The target was [ribosomal protein bS18]-alanine N-acetyltransferase from Eubacteriales, an enzyme that acetylates the N terminus of a ribosomal protein. The sequence used may represent a single domain.

Target sequence: MSDRIRIVRSNDSHIDGIYEIEKSVFAVPWSKKALYEDIVENILSYYVTALSEKEKRVVGYGGMWLVQDEAHVTNIAVDKAFQGKGVGSAILEALIRKCEISGIRYMTLEVRESNYVAQRLYQKFGFKAEGIRKGYYSDNKKDAIIMWKYL

The site spanned a helix bearing acidic side chains, the neighbouring loops, and strands with exposed aromatic and aliphatic residues. The binder was a helical miniprotein of 69 residues.

Starting binder: QLSLLEALEAFVKFVKKQKGDERLSVGQVKIMKRVFRYFLESSGDDEFKEEFEELFEELDEIIEEMEEQ

Folding the sequences together gives this model.
Amino acid sequence: MSDRIRIVRSNDSHIDGIYEIEKSVFAVPWSKKALYEDIVENILSYYVTALSEKEKRVVGYGGMWLVQDEAHVTNIAVDKAFQGKGVGSAILEALIRKCEISGIRYMTLEVRESNYVAQRLYQKFGFKAEGIRKGYYSDNKKDAIIMWKYL
Amino acid sequence: QLSLLEALEAFVKFVKKQKGDERLSVGQVKIMKRVFRYFLESSGDDEFKEEFEELFEELDEIIEEMEEQ
Repeated sequence: MSDRIRIVRSNDSHIDGIYEIEKSVFAVPWSKKALYEDIVENILSYYVTALSEKEKRVVGYGGMWLVQDEAHVTNIAVDKAFQGKGVGSAILEALIRKCEISGIRYMTLEVRESNYVAQRLYQKFGFKAEGIRKGYYSDNKKDAIIMWKYL
Repeated sequence: QLSLLEALEAFVKFVKKQKGDERLSVGQVKIMKRVFRYFLESSGDDEFKEEFEELFEELDEIIEEMEEQ
């Protein structure tokens, strides 16, 4: 049976695996408690989990906060062993599909200027560094780029 | 679909649970406060104005605490 990556709506059974990705990918990871509270309890949010069927484990996750007709992507993270294999694209596609069926008109995110891989991924899916600035991101960090996608 | 008030209540509840020991950035909280203010002002609706302002005051207190760290 070939290895397949399944994207599913996140739930509490995924928290341990998501936390392991956080610790391995980020210098300052979200706590397991914070992940549980945003992923499981926060009704503002929508999160998905990427599962490897061959390895029987969480290999990525991503989510967003939904406010009116906007989605604010909070994070997309992929296990290092699975980077460069389309997992981030699959997660982003799932978030975009949720936005489309929910009537969301705008998606936005913040990405480090030095993170060229993520920037190219977002550009592939129609995010652009220029766009509507609604005053949310006034004098933000110099090393961050704000991207918008119109749906 | 959440109303704007319900969404702000959910966000404030989440942020209150994070303060003290959490890694939620003060920048993200400030951005979301501006998002909620934008939609509130864009609506032009004064319904629940007092409830909105109470929640924004709660956010302001949390932001001040986060900045003192």

Initially, the binder's first helix lay along target E37, D38, E41, I43 and L44, while its second covered target W65, V67, H72 and Y136. The loop between them reached target V28 and P29. Nothing was measured: all structures and outcomes here were computed. Each candidate was made from the best design so far, the incumbent, and compared with it.

## A7Y/V35N

The predicted verdict on A7Y/V35N was greatly reduced binding. Binder A7, in the first helix, had only grazed target L44, while V35, in the second, had rested against target V67, H72 and Y136. The candidate could not be placed reliably, and the starting design remained the incumbent. A polar amide may suit that largely hydrophobic patch poorly, but the bulky tyrosine could equally have been responsible.

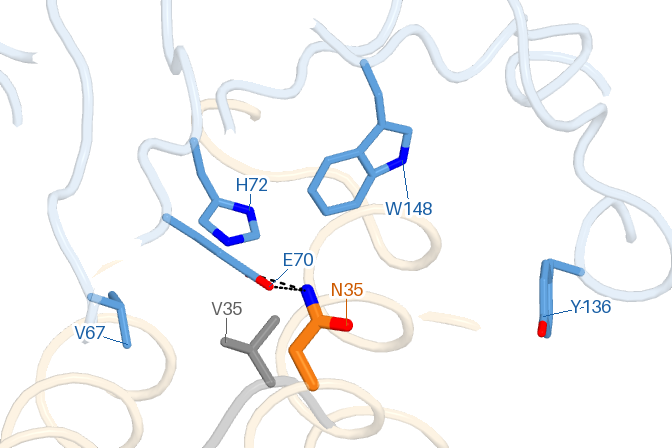
V35N beside target V67, H72 and Y136, with the old side chain gray, the new one orange and target residues blue. In every panel, a dashed line is a polar contact in that particular model; some don't hold up in repeat predictions, and the text doesn't count them.

## K17Q/Q18R

The model suggested that K17Q/Q18R left affinity far lower than before. In the first helix, binder K17 had formed a salt bridge with target E41, and Q18 a hydrogen bond with target E37. No dependable binding geometry emerged. Glutamine cannot keep a salt bridge, and arginine may have been too long to replace Q18, but the two effects were not separated.

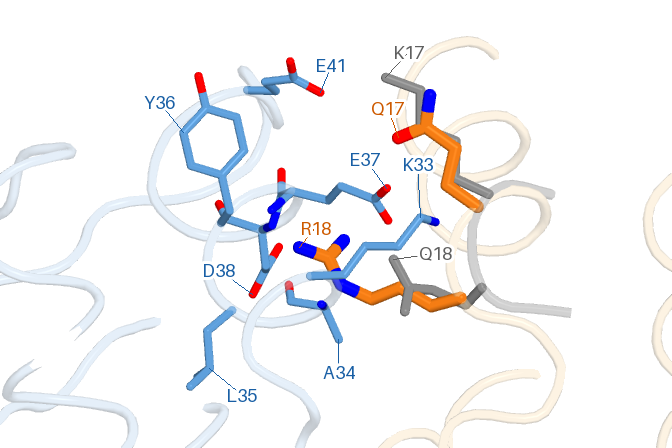
K17Q/Q18R, laid onto the earlier pose, near target A34, E37 and E41.

## F11M/Y38L

Per the model, F11M/Y38L probably impaired recognition severely. Binder F11 had sat against target L44 and W65, and Y38, in the second helix, against target Y136. The candidate's position on the target was uncertain. Both replacements stayed hydrophobic but gave up a flat ring, so shape may have mattered at either position.

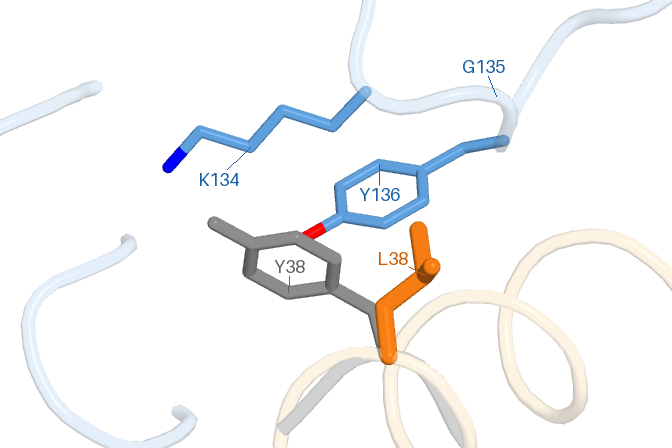
Y38L, laid onto the earlier pose, near target K134, G135 and Y136.

## R23W

R23W seemed, in the prediction, to hurt binding badly. Binder R23, in the connecting loop, had lain against target V28 and P29, and the tryptophan variant found no convincing placement. Although those neighbours are nonpolar, a rigid indole apparently could not stand in for a flexible, charged side chain.

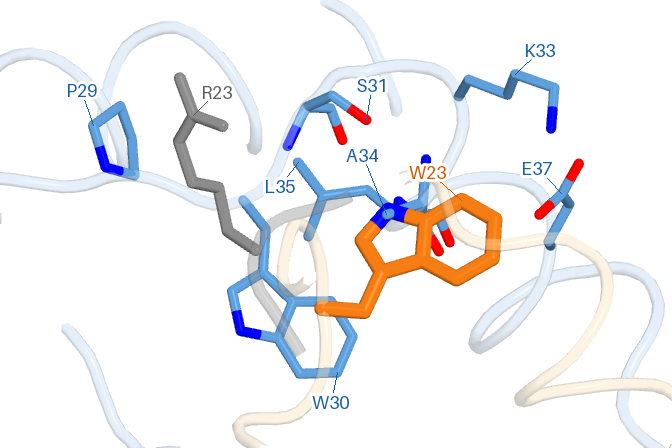
R23W, laid onto the earlier pose, near target P29, W30 and S31.

## F11V

With F11V, the binder was predicted to rank far below the incumbent. Phenylalanine had touched both target L44 and W65; valine kept only L44, and the binder adopted a different pose. This single mutation suggested that the first helix needed the ring's reach toward W65, consistent with the earlier result for F11M/Y38L.

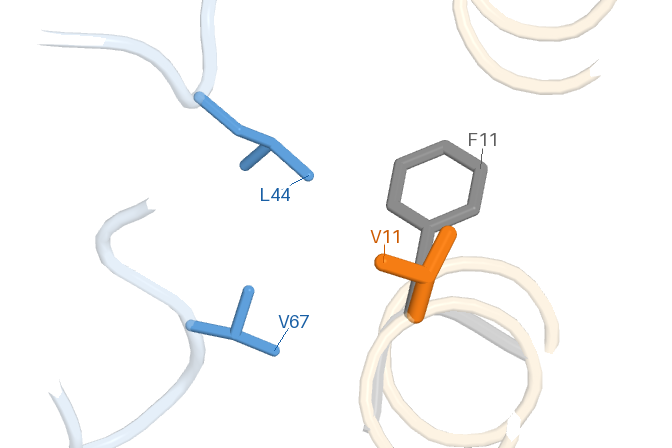
F11V near target L44 and V67, with the old binder laid onto the new pose.

## A7Y/F36I

The computed verdict on A7Y/F36I was much weaker binding. The pose changed: binder Y7 met target W65, L66, V67 and H72 and hydrogen bonded to the L66 backbone, where alanine had merely brushed L44. Position 36, in the second helix, moved from target V67 to W65. The tyrosine's new contacts thus belonged to a different, less favorable arrangement, which either mutation could have caused.

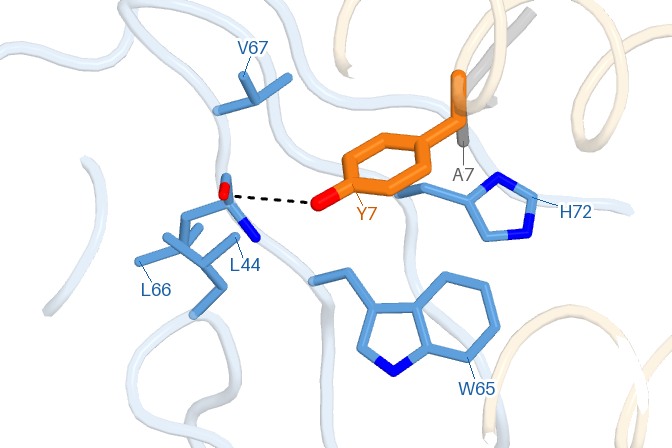
A7Y among target L44, W65, L66, V67 and H72, with the old binder laid onto the new pose.

## A7W/V35T

The model put affinity after A7W/V35T far lower than before, and could not settle on a placement. Threonine resembles valine in shape but would bring a hydroxyl to the patch of target V67, H72 and Y136. Tryptophan again put a large ring near target L44. Crowding at binder position 7 was a plausible common cause of these losses, though it was never tested alone.

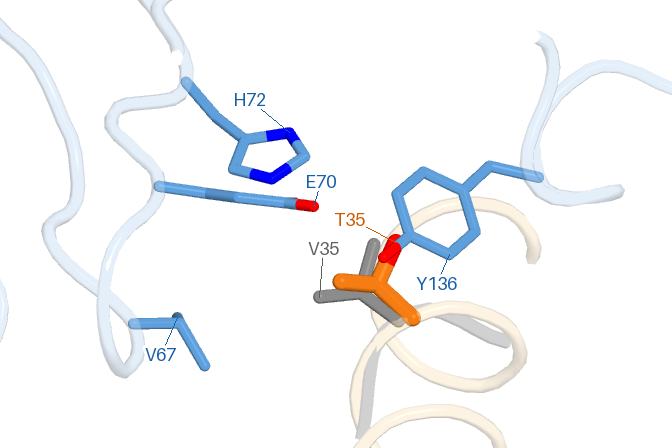
V35T, laid onto the earlier pose, near target V67, H72 and Y136.

## L2F/F14L

Per the model, L2F/F14L probably weakened recognition greatly. Binder L2, near the N terminus, had contacted target I43 and L44, and F14 in the first helix had spread across target W30, E37, D38 and N42. No reliable complex was obtained. Leucine might have underfilled the space around position 14, or phenylalanine overfilled that around position 2.

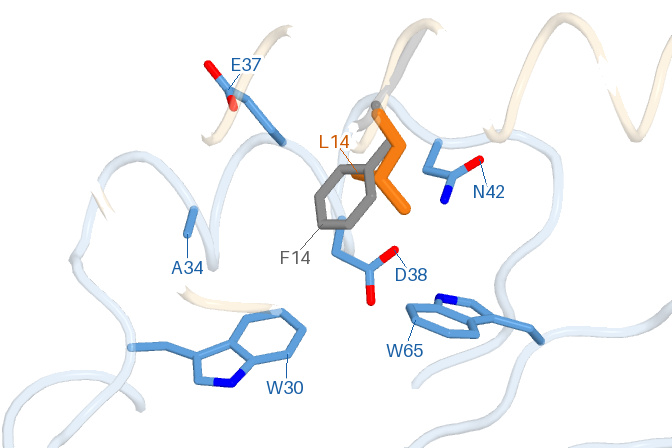
F14L, laid onto the earlier pose, near target W30, E37, D38 and N42.

## D21E/Y38D

D21E/Y38D appeared to harm predicted binding severely. Binder D21, in the connecting loop, had made no lasting target contact, whereas Y38 had leaned on target Y136. The candidate had no trustworthy pose. Aspartate removed that ring and added negative charge against an already acidic site, making it the likelier cause.

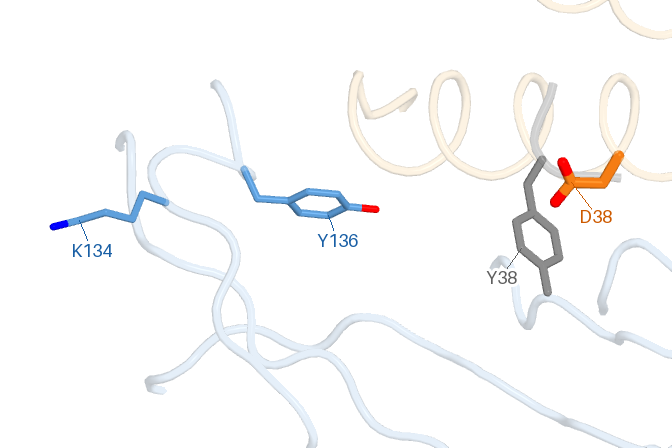
Y38D near target K134 and Y136.

## D21E/L24F

With D21E/L24F, the binder was predicted to rank above the incumbent, and both loop mutations were carried forward. Longer than the aspartate it replaced, binder E21 reached target A34 and hydrogen bonded to the side chain and backbone of target S31. F24 settled against target W65, which leucine had only skimmed. Binder F14 and Q28 also gained contact with W65, and Q1 bonded to the target Q68 backbone.

Extra reach and aromatic contact could both have helped. The result also pointed further toward Y38D as the problem in the previous candidate.

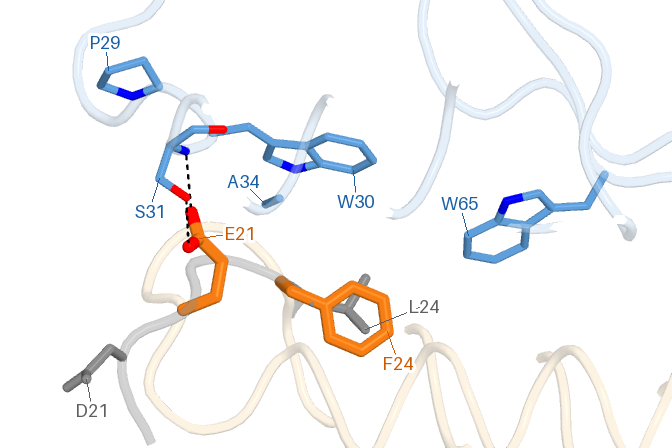
D21E/L24F beside target W30, S31, A34 and W65.

## K17A

The predicted verdict on K17A was sharply reduced binding. Binder K17 had lain along target E37 and paired with E41; with alanine, the binder could no longer be positioned with confidence. The lysine's length and positive charge probably anchored the first helix to this acidic stretch, which would also account for the loss with K17Q/Q18R.

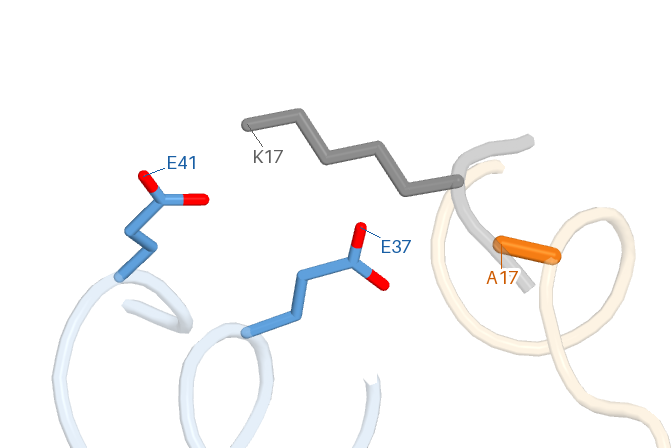
K17A opposite target E37 and E41.

## F24Y/Q28H

The model suggested that F24Y/Q28H left affinity much lower than before. Both binder positions kept their contact with target W65, and Y24 added target W30, while binder V35 lost target V67. An awkwardly placed hydroxyl or a rigid imidazole might have shifted the second helix, but these modest contact changes did not explain so large a drop.

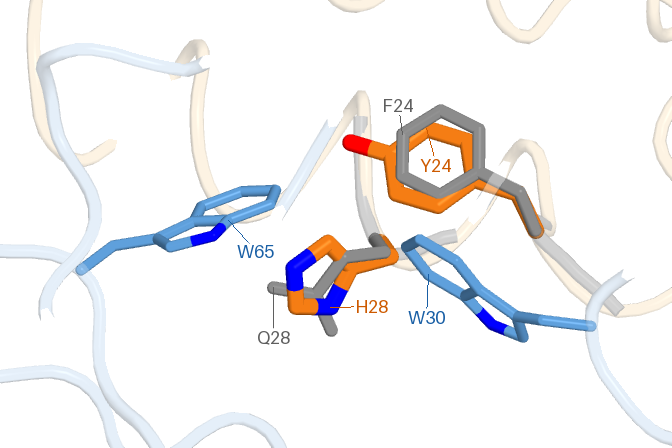
F24Y/Q28H beside target W30 and W65.

## A7S/Q28K

Per the model, A7S/Q28K probably enhanced recognition, and the candidate became the incumbent. Binder S7, like alanine, made only glancing contact with target L44. K28, in the second helix, kept glutamine's contact with target W65 and added a salt bridge to target E110 and a hydrogen bond to the V73 backbone.

Elsewhere, gains included binder A10 with target L44 and F24 with W30; losses included L2 with L44 and R23 with P29. The new charge pair was the most evident explanation, although Q28K was not tested alone.

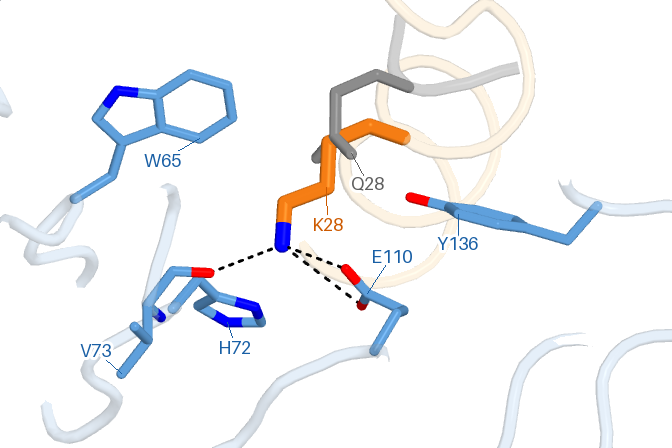
Q28K among target W65, H72, V73 and E110.

## Q18N/K28R

Q18N/K28R seemed to matter little for predicted binding, and the incumbent stayed. Binder N18 kept the hydrogen bond to target E37 but lost the one to the A34 backbone. R28 retained target W65 and the E110 salt bridge, trading the V73 backbone bond for one to target Y136. Preserving an amide and a positive charge apparently sufficed, though offsetting effects were possible.

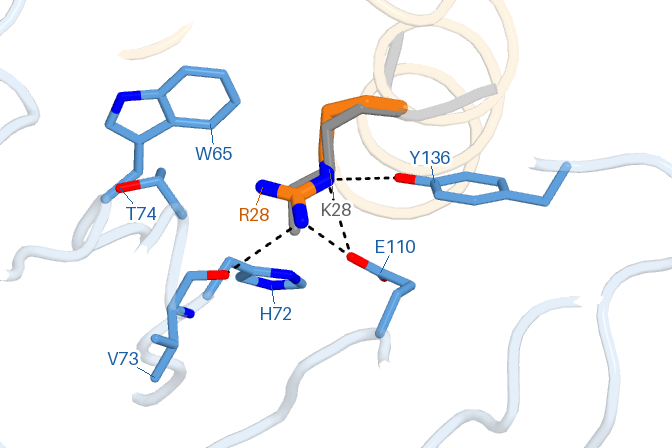
K28R near target W65, V73, E110 and Y136.

## I31Y

With I31Y, the binder was expected to rank alongside the incumbent, which was retained. In the second helix, binder I31 had by now been contacting target E110 and R133; tyrosine kept R133 and exchanged E110 for H72. Binder F24 lost target W30, and K28 its bond to the V73 backbone. The ring seemed to redistribute contacts without a net benefit.

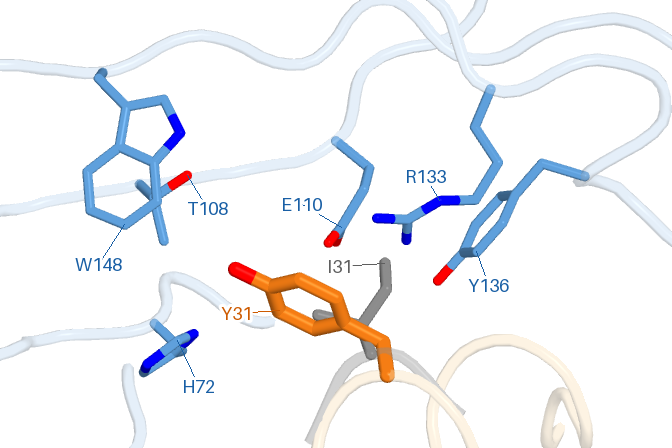
I31Y near target H72, E110 and R133.

## Y38R

The computed verdict on Y38R was improved binding, and it was carried forward. Binder Y38, originally against target Y136, had no persistent partner in the incumbent. Arginine formed a salt bridge with target E70, so a long cation probably made use of an otherwise idle position. This fitted the earlier losses in candidates carrying leucine or aspartate here, neither of which could pair with E70, although both had been tried alongside other mutations on the starting design.

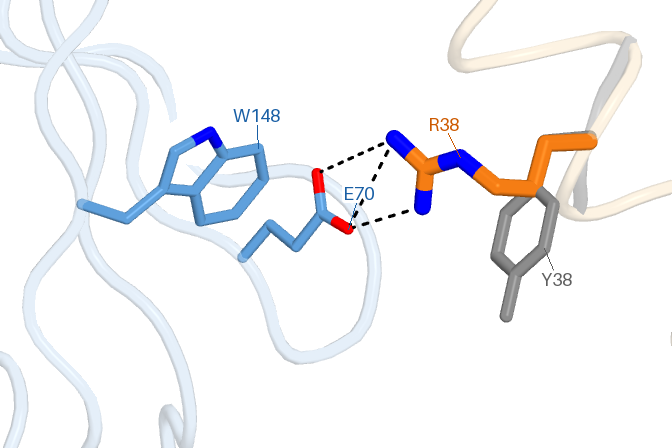
Y38R near target E70 and W148.

## L2A/K28E

The model suggested that L2A/K28E left affinity far below the incumbent's, with no credible pose. Alanine trimmed the binder side chain that had touched target I43. Glutamate replaced the lysine lying against target W65 and paired with E110, putting like charges together. Repulsion was a likely cause, but a contribution from L2A could not be excluded.

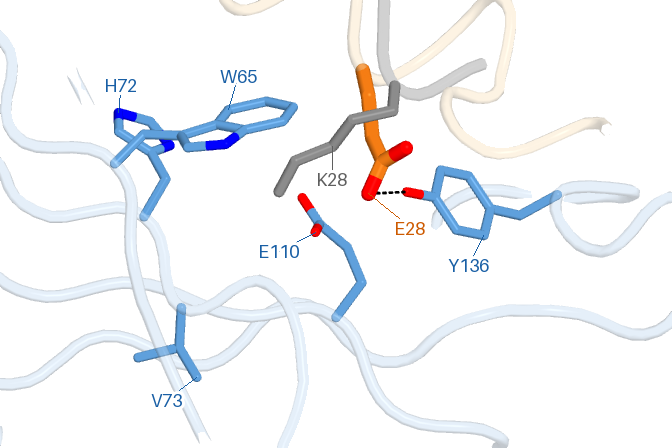
K28E near target W65, V73 and E110.

## K49A

Per the model, K49A probably left recognition about the same, and it was not adopted. Binder position 49, in the third helix, had no sustained target contact as either lysine or alanine. Unlike K17, this lysine had no salt bridge with the target to lose.

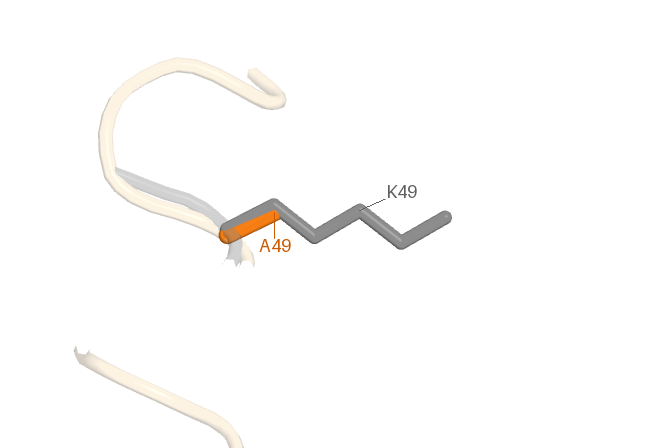
K49A, with no target residue close enough to be drawn.

## Final design and target preferences

The best design carried A7S/D21E/L24F/Q28K/Y38R. It had a confidently modelled interface and was predicted to bind far better than the start.

Final binder: QLSLLESLEAFVKFVKKQKGEERFSVGKVKIMKRVFRRFLESSGDDEFKEEFEELFEELDEIIEEMEEQ

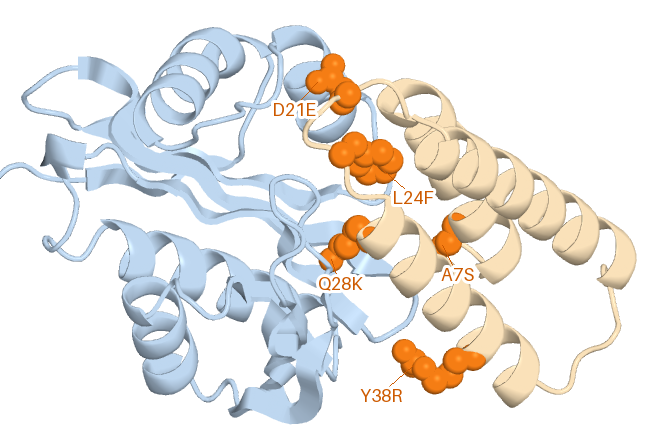
The final complex, with the target pale blue, the binder pale orange and side chains that differ from the start as orange spheres.

The predictions favored long, positively charged binder side chains facing target carboxylates: K17 at E41, K28 at E110 and R38 at E70. Single mutations supported positions 17 and 38; position 28 also accepted arginine in a paired change. Charge seemed useful where it had a partner. Binder R34, by contrast, ended up near the like charge of target R133 and was never varied.

They also favored keeping a hydrophobic centre, with binder F11 and F14 against target W65 and nearby residues, L2 against I43, V35 against H72, and F36 and F39 against V67. The evidence was most direct for the ring at position 11. In the loop, the preferred combination was E21 bonding to target S31, F24 against W30, and R23, which finally paired with target E22 and bonded to the V28 backbone. An amide at binder position 18 maintained the bond to target E37, while position 31 tolerated isoleucine or tyrosine.

The predictions argued most clearly against shrinking binder F11, removing the K17 side chain or placing tryptophan at position 23. With less certainty, because the mutations came in pairs, they disfavored large rings at 7, polar residues at 35, acids at 28 or 38, and combining tyrosine at 24 with histidine at 28.